The starting design was a 117-residue nanobody with no reliably predicted way of sitting on its target, a fungal rhodanese domain-containing protein.

Starting nanobody: EVQLVESGGGLVQPGGSLTLSCAASGFTVSSNDMAWYRQAPGKKRELVAFITDDGEAYYMDSVKGRFTISRDNAKNSVYLQMNSLRAEDTAVYYCAAFLETQPGYSWGQGTLVTVSS

Target: MAVRYILPDELASIIKSDRVPWKDYCVVDVRDDDWHGGNIKGAHNSPSHGFLLKVDELVKDTKHVPLVIFHCALSQVRGPKAARIYAETRSLLQAEGEDIPHEILILRGGFSDFQAKFRDDPQLVENWDAEVWAAEWAI

In silico complex, binder last:
């Protein structure tokens, strides 16, 4: 079960479509204490610490959701790890002969890249905090 | 190559204790998340406990307070101390590793634990 990347523009298209969160897609934000500065609208926060304890429930809740998208701040470590754990757990919990179509995706660039493109769009990013992202003036 | 070898399973009475061991080779346990899974007859393989690469231990509710996962980095091994065993703990127990170099989990062959009077 291969895990692939999705670009920020592709995810934005999904969120702005008539697709319904938790029915047609699910965004899983695995940031821990670093989930400051906003979040993708409708994202579910499932912190990467202890993710393995809660992933069985997530698999059950998303059994019929065709697109499950994982990310962290940068999607370099925690996001890809969570996606891989989810994929293996879904395979372990799958009933014999059951094959429900789905895709497991990683948001390339994480929330950092997504907010950089879409911070001004409240349909895509909520709770955006300019002070968190003011690194340019601080340098 | 990557290998995980479980040992320490056996027959034990309810309320008893067992220690499972998992000897790893081909990678370093301290650099990877390590887990114990179990599979009871007719059931799907399920998580029991895991220890992160930074040493934090996590447990499923069904075993919390009774089981302890630990590791010995010098022996490149992971352990599962099982106390207050119950009939429902009867299963084949598997050691698993989450290696970045592999597409899935790396599994051992399993060790049978039977809890019966």
């Amino acid at each position: 079960m291969a895990v692939r990347y999705i670009l920020p523009d592709e995810l934005a298209s999904i969120i702005k479509s008539d697709r319904v969160p938790w029915k047609d897609y699910c965004v899983v934000d695995v940031r821990d204490d670093d989930w400051h500065g906003g979040n993708i609208k409708g994202a579910h926060n499932s912190p990467s610490h202890g993710f393995l304890l809660k992933v069985d429930e997530l698999v059950k809740d998303t059994k019929h959701v065709p697109l499950v998208i994982f990310h962290c701040a940068l999607s370099q470590v925690r996001g890809p790890k969570a996606a891989r754990i989810y994929a293996e757990t879904r395979s372990l919990l799958q009933a014999e002969g059951e094959d429900i179509p789905h895709e497991i995706l990683i948001l390339r660039g994480g929330f950092s890249d997504f907010q950089a493109k879409f911070r001004d769009d409240p349909q895509l990013v909520e709770n955006w905090d300019a002070e968190v992202w003011a690194a340019e003036w601080a340098i | 190559e990557v290998q995980l070898v479980e040992s320490g399973g056996g027959l034990v009475q309810p309320g008893g204790s067992l220690t499972l061991s998992c000897a790893a080779s081909g990678f370093t346990v301290s650099s990877n998340d390590m887990a114990w899974y179990r599979q009871a007859p007719g059931k799907k393989r399920e998580l029991v406990a895991f220890i992160t690469d930074d040493g934090e231990a996590y447990y499923m509710d069904s075993v919390k307070g009774r089981f302890t996962i630990s590791r010995d980095n010098a022996k490149n091994s992971v352990y599962l101390q099982m106390n207050s065993l119950r009939a429902e703990d009867t299963a084949v127990y598997y050691c698993a590793a989450f290696l970045e170099t592999q597409p899935g989990y790396s599994w051992g062959q399993g060790t049978l634990v039977t809890v019966s009077s």

All structures and binding effects here were computed, and none should be taken as an experimental result. Residues are numbered sequentially along each chain, without an antibody numbering scheme.

## Mutant 1

Q102Y, in CDR3, gave a poorer predicted binder than the start. Neither version had a settled position on the target, so contacts could not explain why.

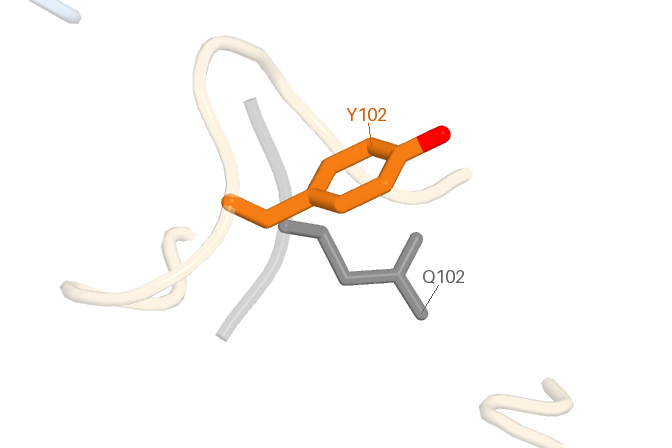
Q102Y, with the old side chain gray and the new one orange; target residues, otherwise blue, are too distant to appear. Each close-up shows one of several predicted models, with close polar atoms joined by dashes; the discussion ignores those that don't recur across predictions.

## Mutant 2

In CDR2, D54E/Y59I was predicted to be deleterious. Lengthening an acid and replacing an aromatic ring with a branched side chain left the placement uncertain.

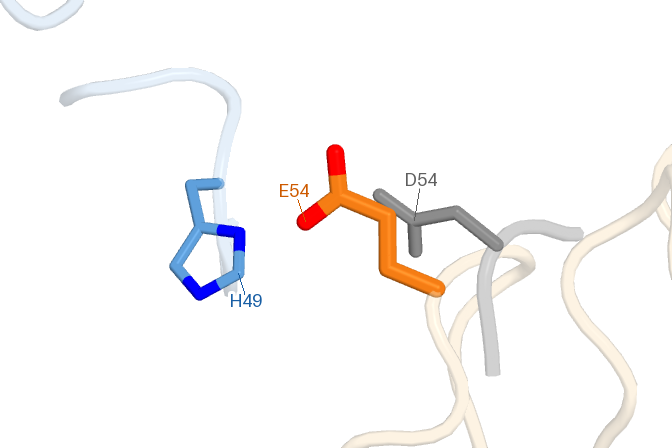
D54E with target His49.

## Mutant 3

With L99E, computed binding went down. A hydrophobic CDR3 residue had become charged, but there was still no dependable interface to interpret.

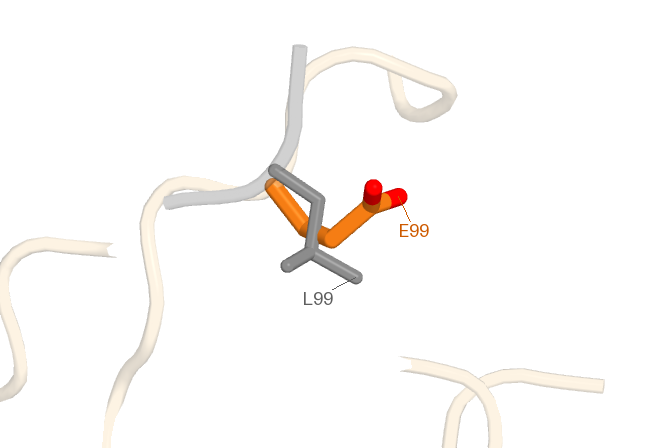
L99E, with no target residue near enough to draw.

## Mutant 4

F50V underperformed in silico. Shrinking this CDR2 side chain left the docking unresolved, and the start remained the running best.

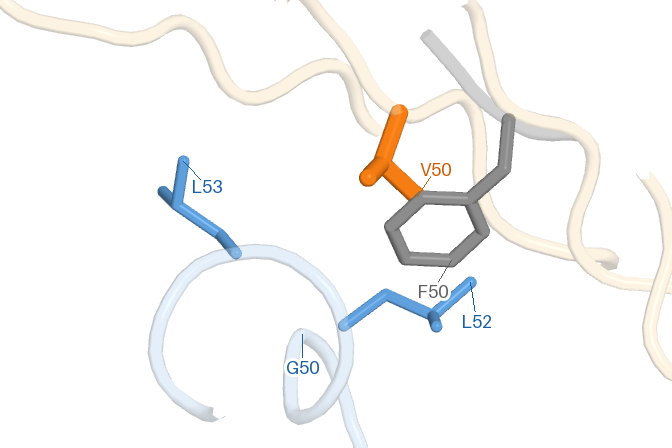
F50V with target Gly50, Leu52 and Leu53.

## Mutant 5

Y58M/L99I was predicted to boost binding greatly and became the running best. A defined pose emerged: Met58 in CDR2 lay against the target's His49, Gly50 and Leu53, while Ile99 in CDR3 only grazed target Arg84. Flexible, nonpolar methionine plausibly suited this junction of loop and helix, though the pair alone could not assign credit.

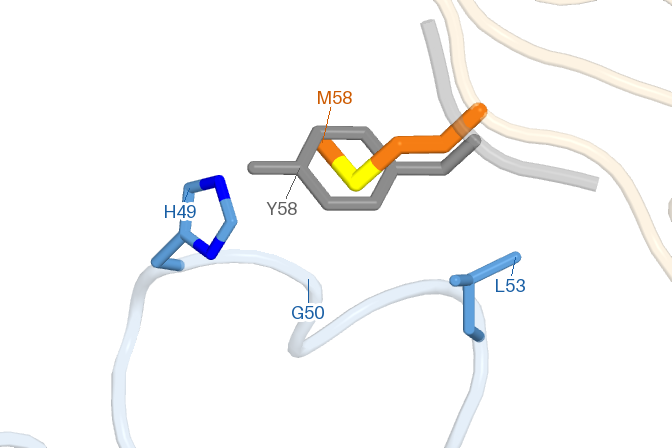
Y58M with target His49, Gly50 and Leu53.

## Mutant 6

Y59I/F98Y made a far poorer predicted binder than the new running best. Tyr59 had brushed target Leu53, and Phe98 in CDR3 had rested on target Lys81 and Arg84. With one ring removed and a hydroxyl added to the other, the pose became uncertain; either change could have been responsible.

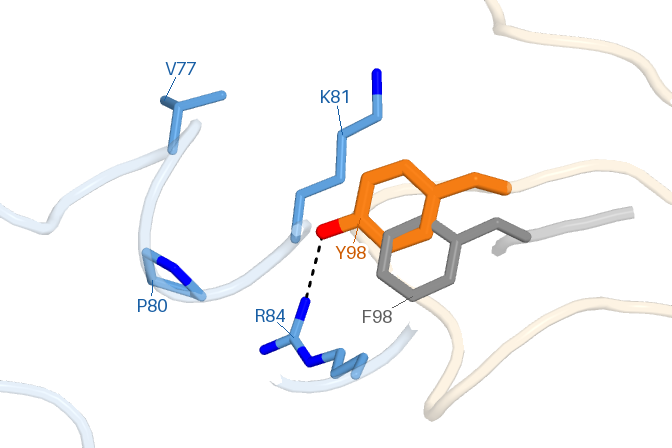
F98Y with target Val77, Pro80, Lys81 and Arg84.

## Mutant 7

F98W alone was predicted to diminish binding. Tryptophan still leaned on target Lys81 and Arg84, but the binder's Glu100 lost its backbone hydrogen bond to that arginine. The larger ring may have nudged the loop out of position.

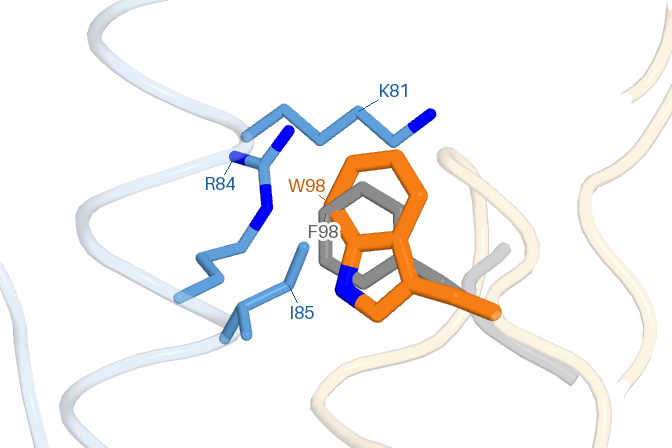
F98W with target Lys81, Arg84 and Ile85.

## Mutant 8

The reversion M58Y sent computed binding sharply down. Tyrosine kept contact with target Gly50 and Leu53 but missed His49. The binder's Phe50 gained contact with target Gly50, while its Met60 came away from target Leu53. Because Ile99 stayed, this isolated the value of Met58, whose pliable chain probably fitted better than a rigid ring.

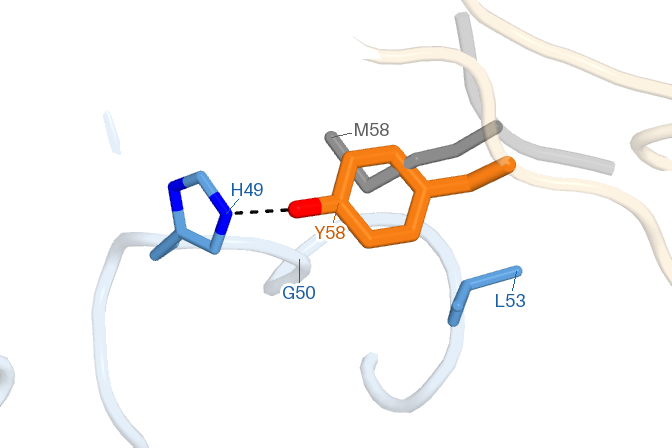
M58Y with target His49, Gly50 and Leu53.

## Mutant 9

E56K/Q102L was predicted to be strongly deleterious. Glu56 in CDR2 had packed against target His49 and hydrogen-bonded to it, and Gln102 had made a backbone hydrogen bond to target Arg84. Neither replacement held a lasting contact, suggesting that two polar anchors had gone together.

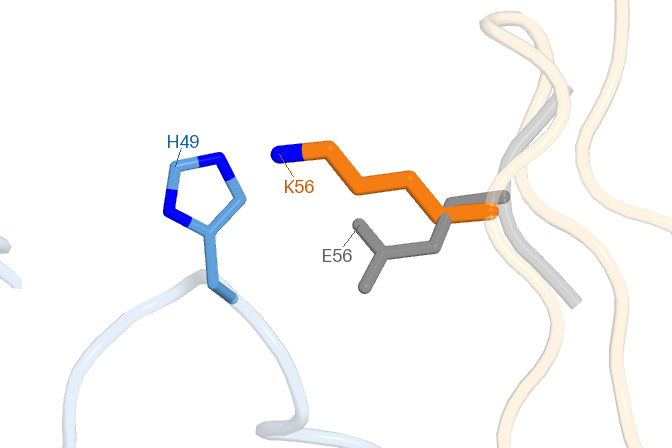
E56K with target His49.

## Mutant 10

Y59F/Y105N underperformed in silico by a wide margin. Previously, Tyr59 had skimmed target Leu53 and Tyr105 in CDR3 had lain against target Glu88; afterward, no clear pose remained. Small, polar asparagine may have been a poor stand-in for a ring, but the hydroxyl lost at 59 could also have mattered.

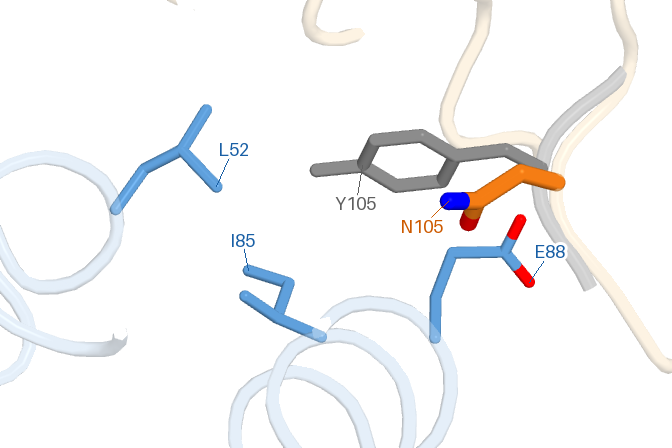
Y105N, overlaid on the earlier design's pose, with target Leu52, Ile85 and Glu88.

## Mutant 11

With Y105F, computed binding went up, and the substitution joined the running best. The ring kept its contact with target Glu88 and now also reached Ile85. Shedding the hydroxyl presumably helped it settle against this hydrophobic part of the helix.

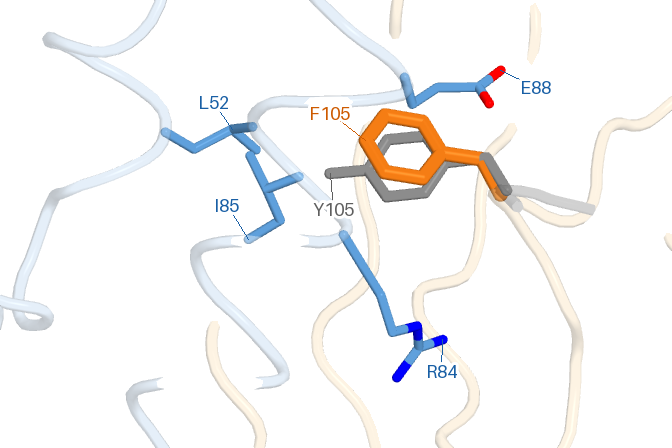
Y105F with target Leu52, Arg84, Ile85 and Glu88.

## Mutant 12

E56K/Q102L, now alongside Phe105, gave a poorer predicted binder. Lys56 lost glutamate's hydrogen bond and packing with target His49, and Leu102 merely brushed target Arg84 where Gln102 had made a backbone hydrogen bond. Lysine's charged tip cannot accept a hydrogen bond as glutamate can, which may explain part of the decline.

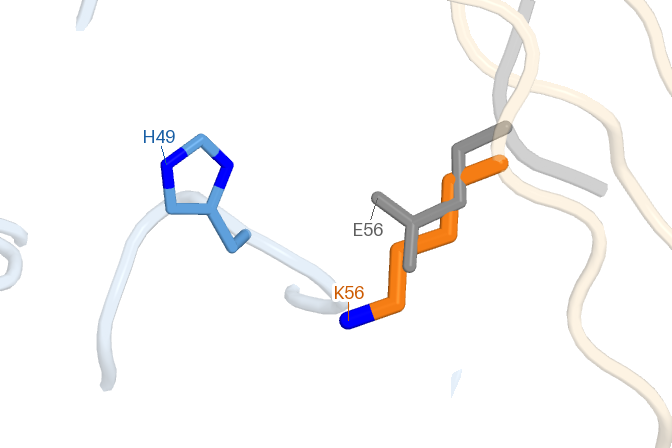
E56K with target His49.

## Mutant 13

M58T/Y59W/F105K was predicted to diminish binding severely. Met58 had covered target His49, Gly50 and Leu53, Tyr59 had lightly touched that leucine, and Phe105 had covered target Ile85 and Glu88. The mutant could not be placed reliably, perhaps because both packing patches were disturbed at once.

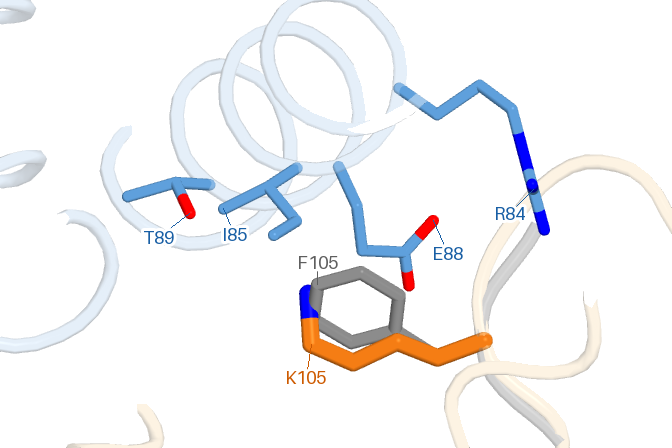
F105K, overlaid on the earlier design's pose, with target Arg84, Ile85, Glu88 and Thr89.

## Mutant 14

A57P/M58Y underperformed in silico. Binder position 57 made no consistent contact as either alanine or proline. Tyr58 again reached target Gly50 and Leu53 without His49, and the binder's Glu56 also lost its hydrogen bond and packing with that histidine. Letting go of it was a likely cost, although proline's backbone restraint could not be separated from tyrosine's bulk.

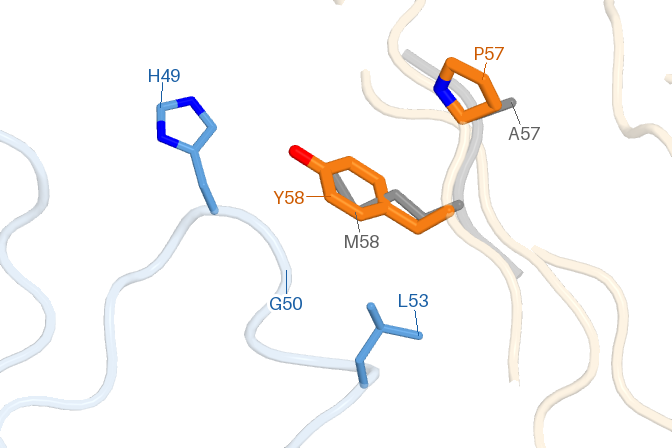
A57P/M58Y with target His49, Gly50 and Leu53.

## Mutant 15

For E100Q/F105H, computed binding went down steeply. Glu100 had only grazed target Arg84 in the running best, whereas Phe105 had sat on target Ile85 and Glu88. The mutant lacked a settled pose. A more polar ring may have suited the isoleucine poorly, or removing a negative charge near the arginine may have hurt.

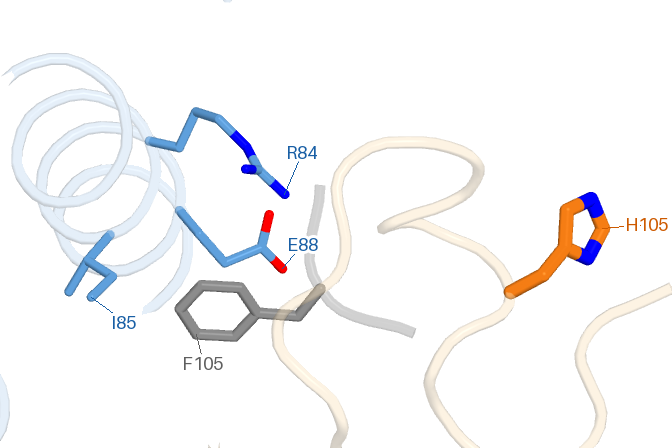
F105H, overlaid on the earlier design's pose, with target Arg84, Ile85 and Glu88.

## Mutant 16

D54E/F98L/G104H was predicted to be beneficial, and all three substitutions were carried forward. Binder position 54 had no persistent contact before or after. Phe98 had by then been resting on target Leu52, and Leu98 packed against target Ile85 instead. Gly104 had skimmed target Arg84 and Glu88, while His104 skimmed target Met1 and Glu88. The binder's framework Tyr37 also gained contact with target Leu92. The smaller side chain at 98 might have allowed closer seating on the helix, but no substitution was tested alone.

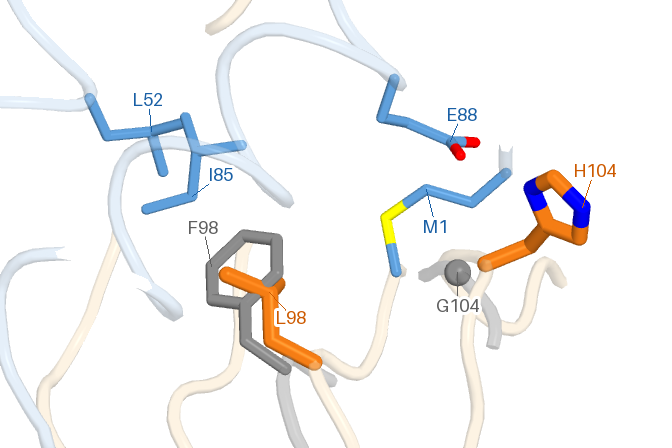
F98L/G104H with target Met1, Leu52, Ile85 and Glu88.

## Mutant 17

D33N/P103V produced a much poorer predicted binder, with no dependable pose. Asp33 in CDR1 had formed a salt bridge with target Lys81, which neutral asparagine could not reproduce. Pro103 had made only glancing contact with target Arg84, but may have helped shape CDR3. Either loss could have contributed.

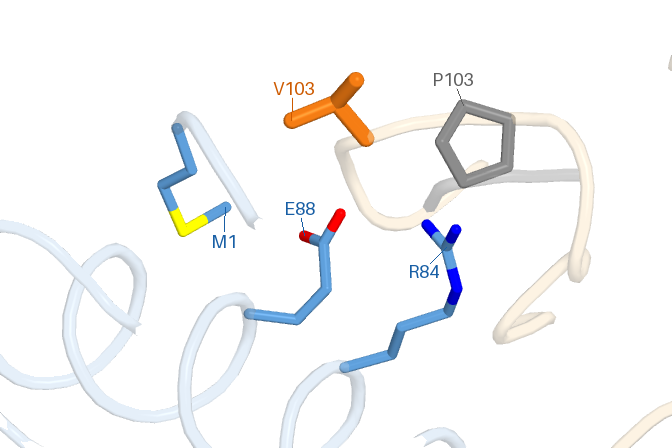
P103V with target Met1, Arg84 and Glu88.

## Mutant 18

M58N/F105D was predicted to be highly deleterious. Met58 had nestled against target His49, Gly50 and Leu53, and Phe105 against target Ile85 and Glu88, with a backbone hydrogen bond to the latter. The placement became uncertain. Short polar side chains probably could not replace that packing, and Asp105 may have repelled the target's glutamate.

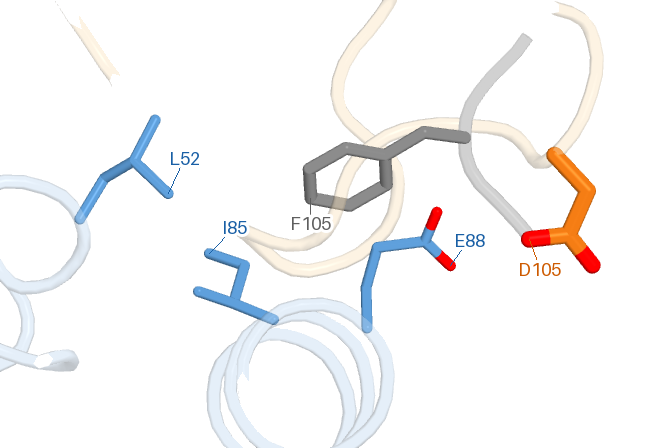
F105D, overlaid on the earlier design's pose, with target Leu52, Ile85 and Glu88.

## What the predictions favored

The best design overall was mutant 16, carrying D54E/Y58M/F98L/L99I/G104H/Y105F. It was a far better predicted binder than the start, with a confidently modelled interface.

Final nanobody: EVQLVESGGGLVQPGGSLTLSCAASGFTVSSNDMAWYRQAPGKKRELVAFITDEGEAMYMDSVKGRFTISRDNAKNSVYLQMNSLRAEDTAVYYCAALIETQPHFSWGQGTLVTVSS

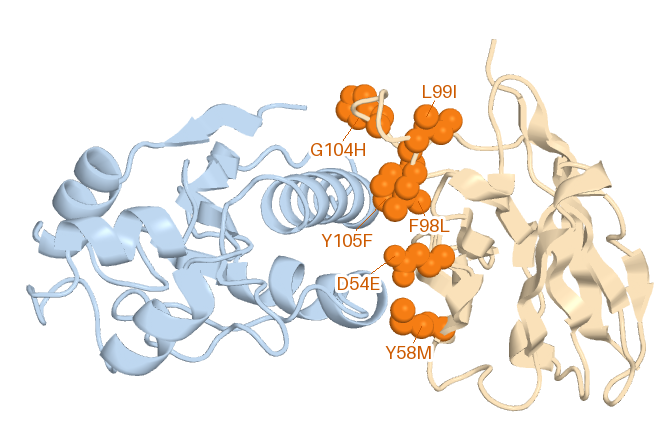
The whole final complex, with the target pale blue, the binder pale orange and side chains that differ from the start as orange spheres.

The predictions favored a binder that covered two patches. At the first, around target His49 to Leu53, they preferred flexible, nonpolar methionine at binder position 58, beside Glu56 as a hydrogen-bond partner for the histidine. The binder's Leu47, Phe50 and Met60 added hydrophobic packing against the leucines there.

The second patch was the helical stretch from target Lys81 to Leu93. Here the favored design set hydrophobic Leu98 and Phe105 against target Ile85, surrounded by polar links from binder to target: Asp33 to Lys81 by a salt bridge, Glu100 to Arg84 and Phe105 to Glu88 by backbone hydrogen bonds, and Trp107 to Glu88 by another hydrogen bond. Framework Tyr37, Arg45 and Trp107 lay against target Leu92, and Lys44 against target Leu93, though these binder positions were never varied.

The clearest things to avoid, in the predictions, were tyrosine at 58, tryptophan at 98 and a ring hydroxyl at 105. Combined substitutions also argued, less directly, against small polar residues at 58, polar or charged ones at 105, and giving up the acids at 33 and 56.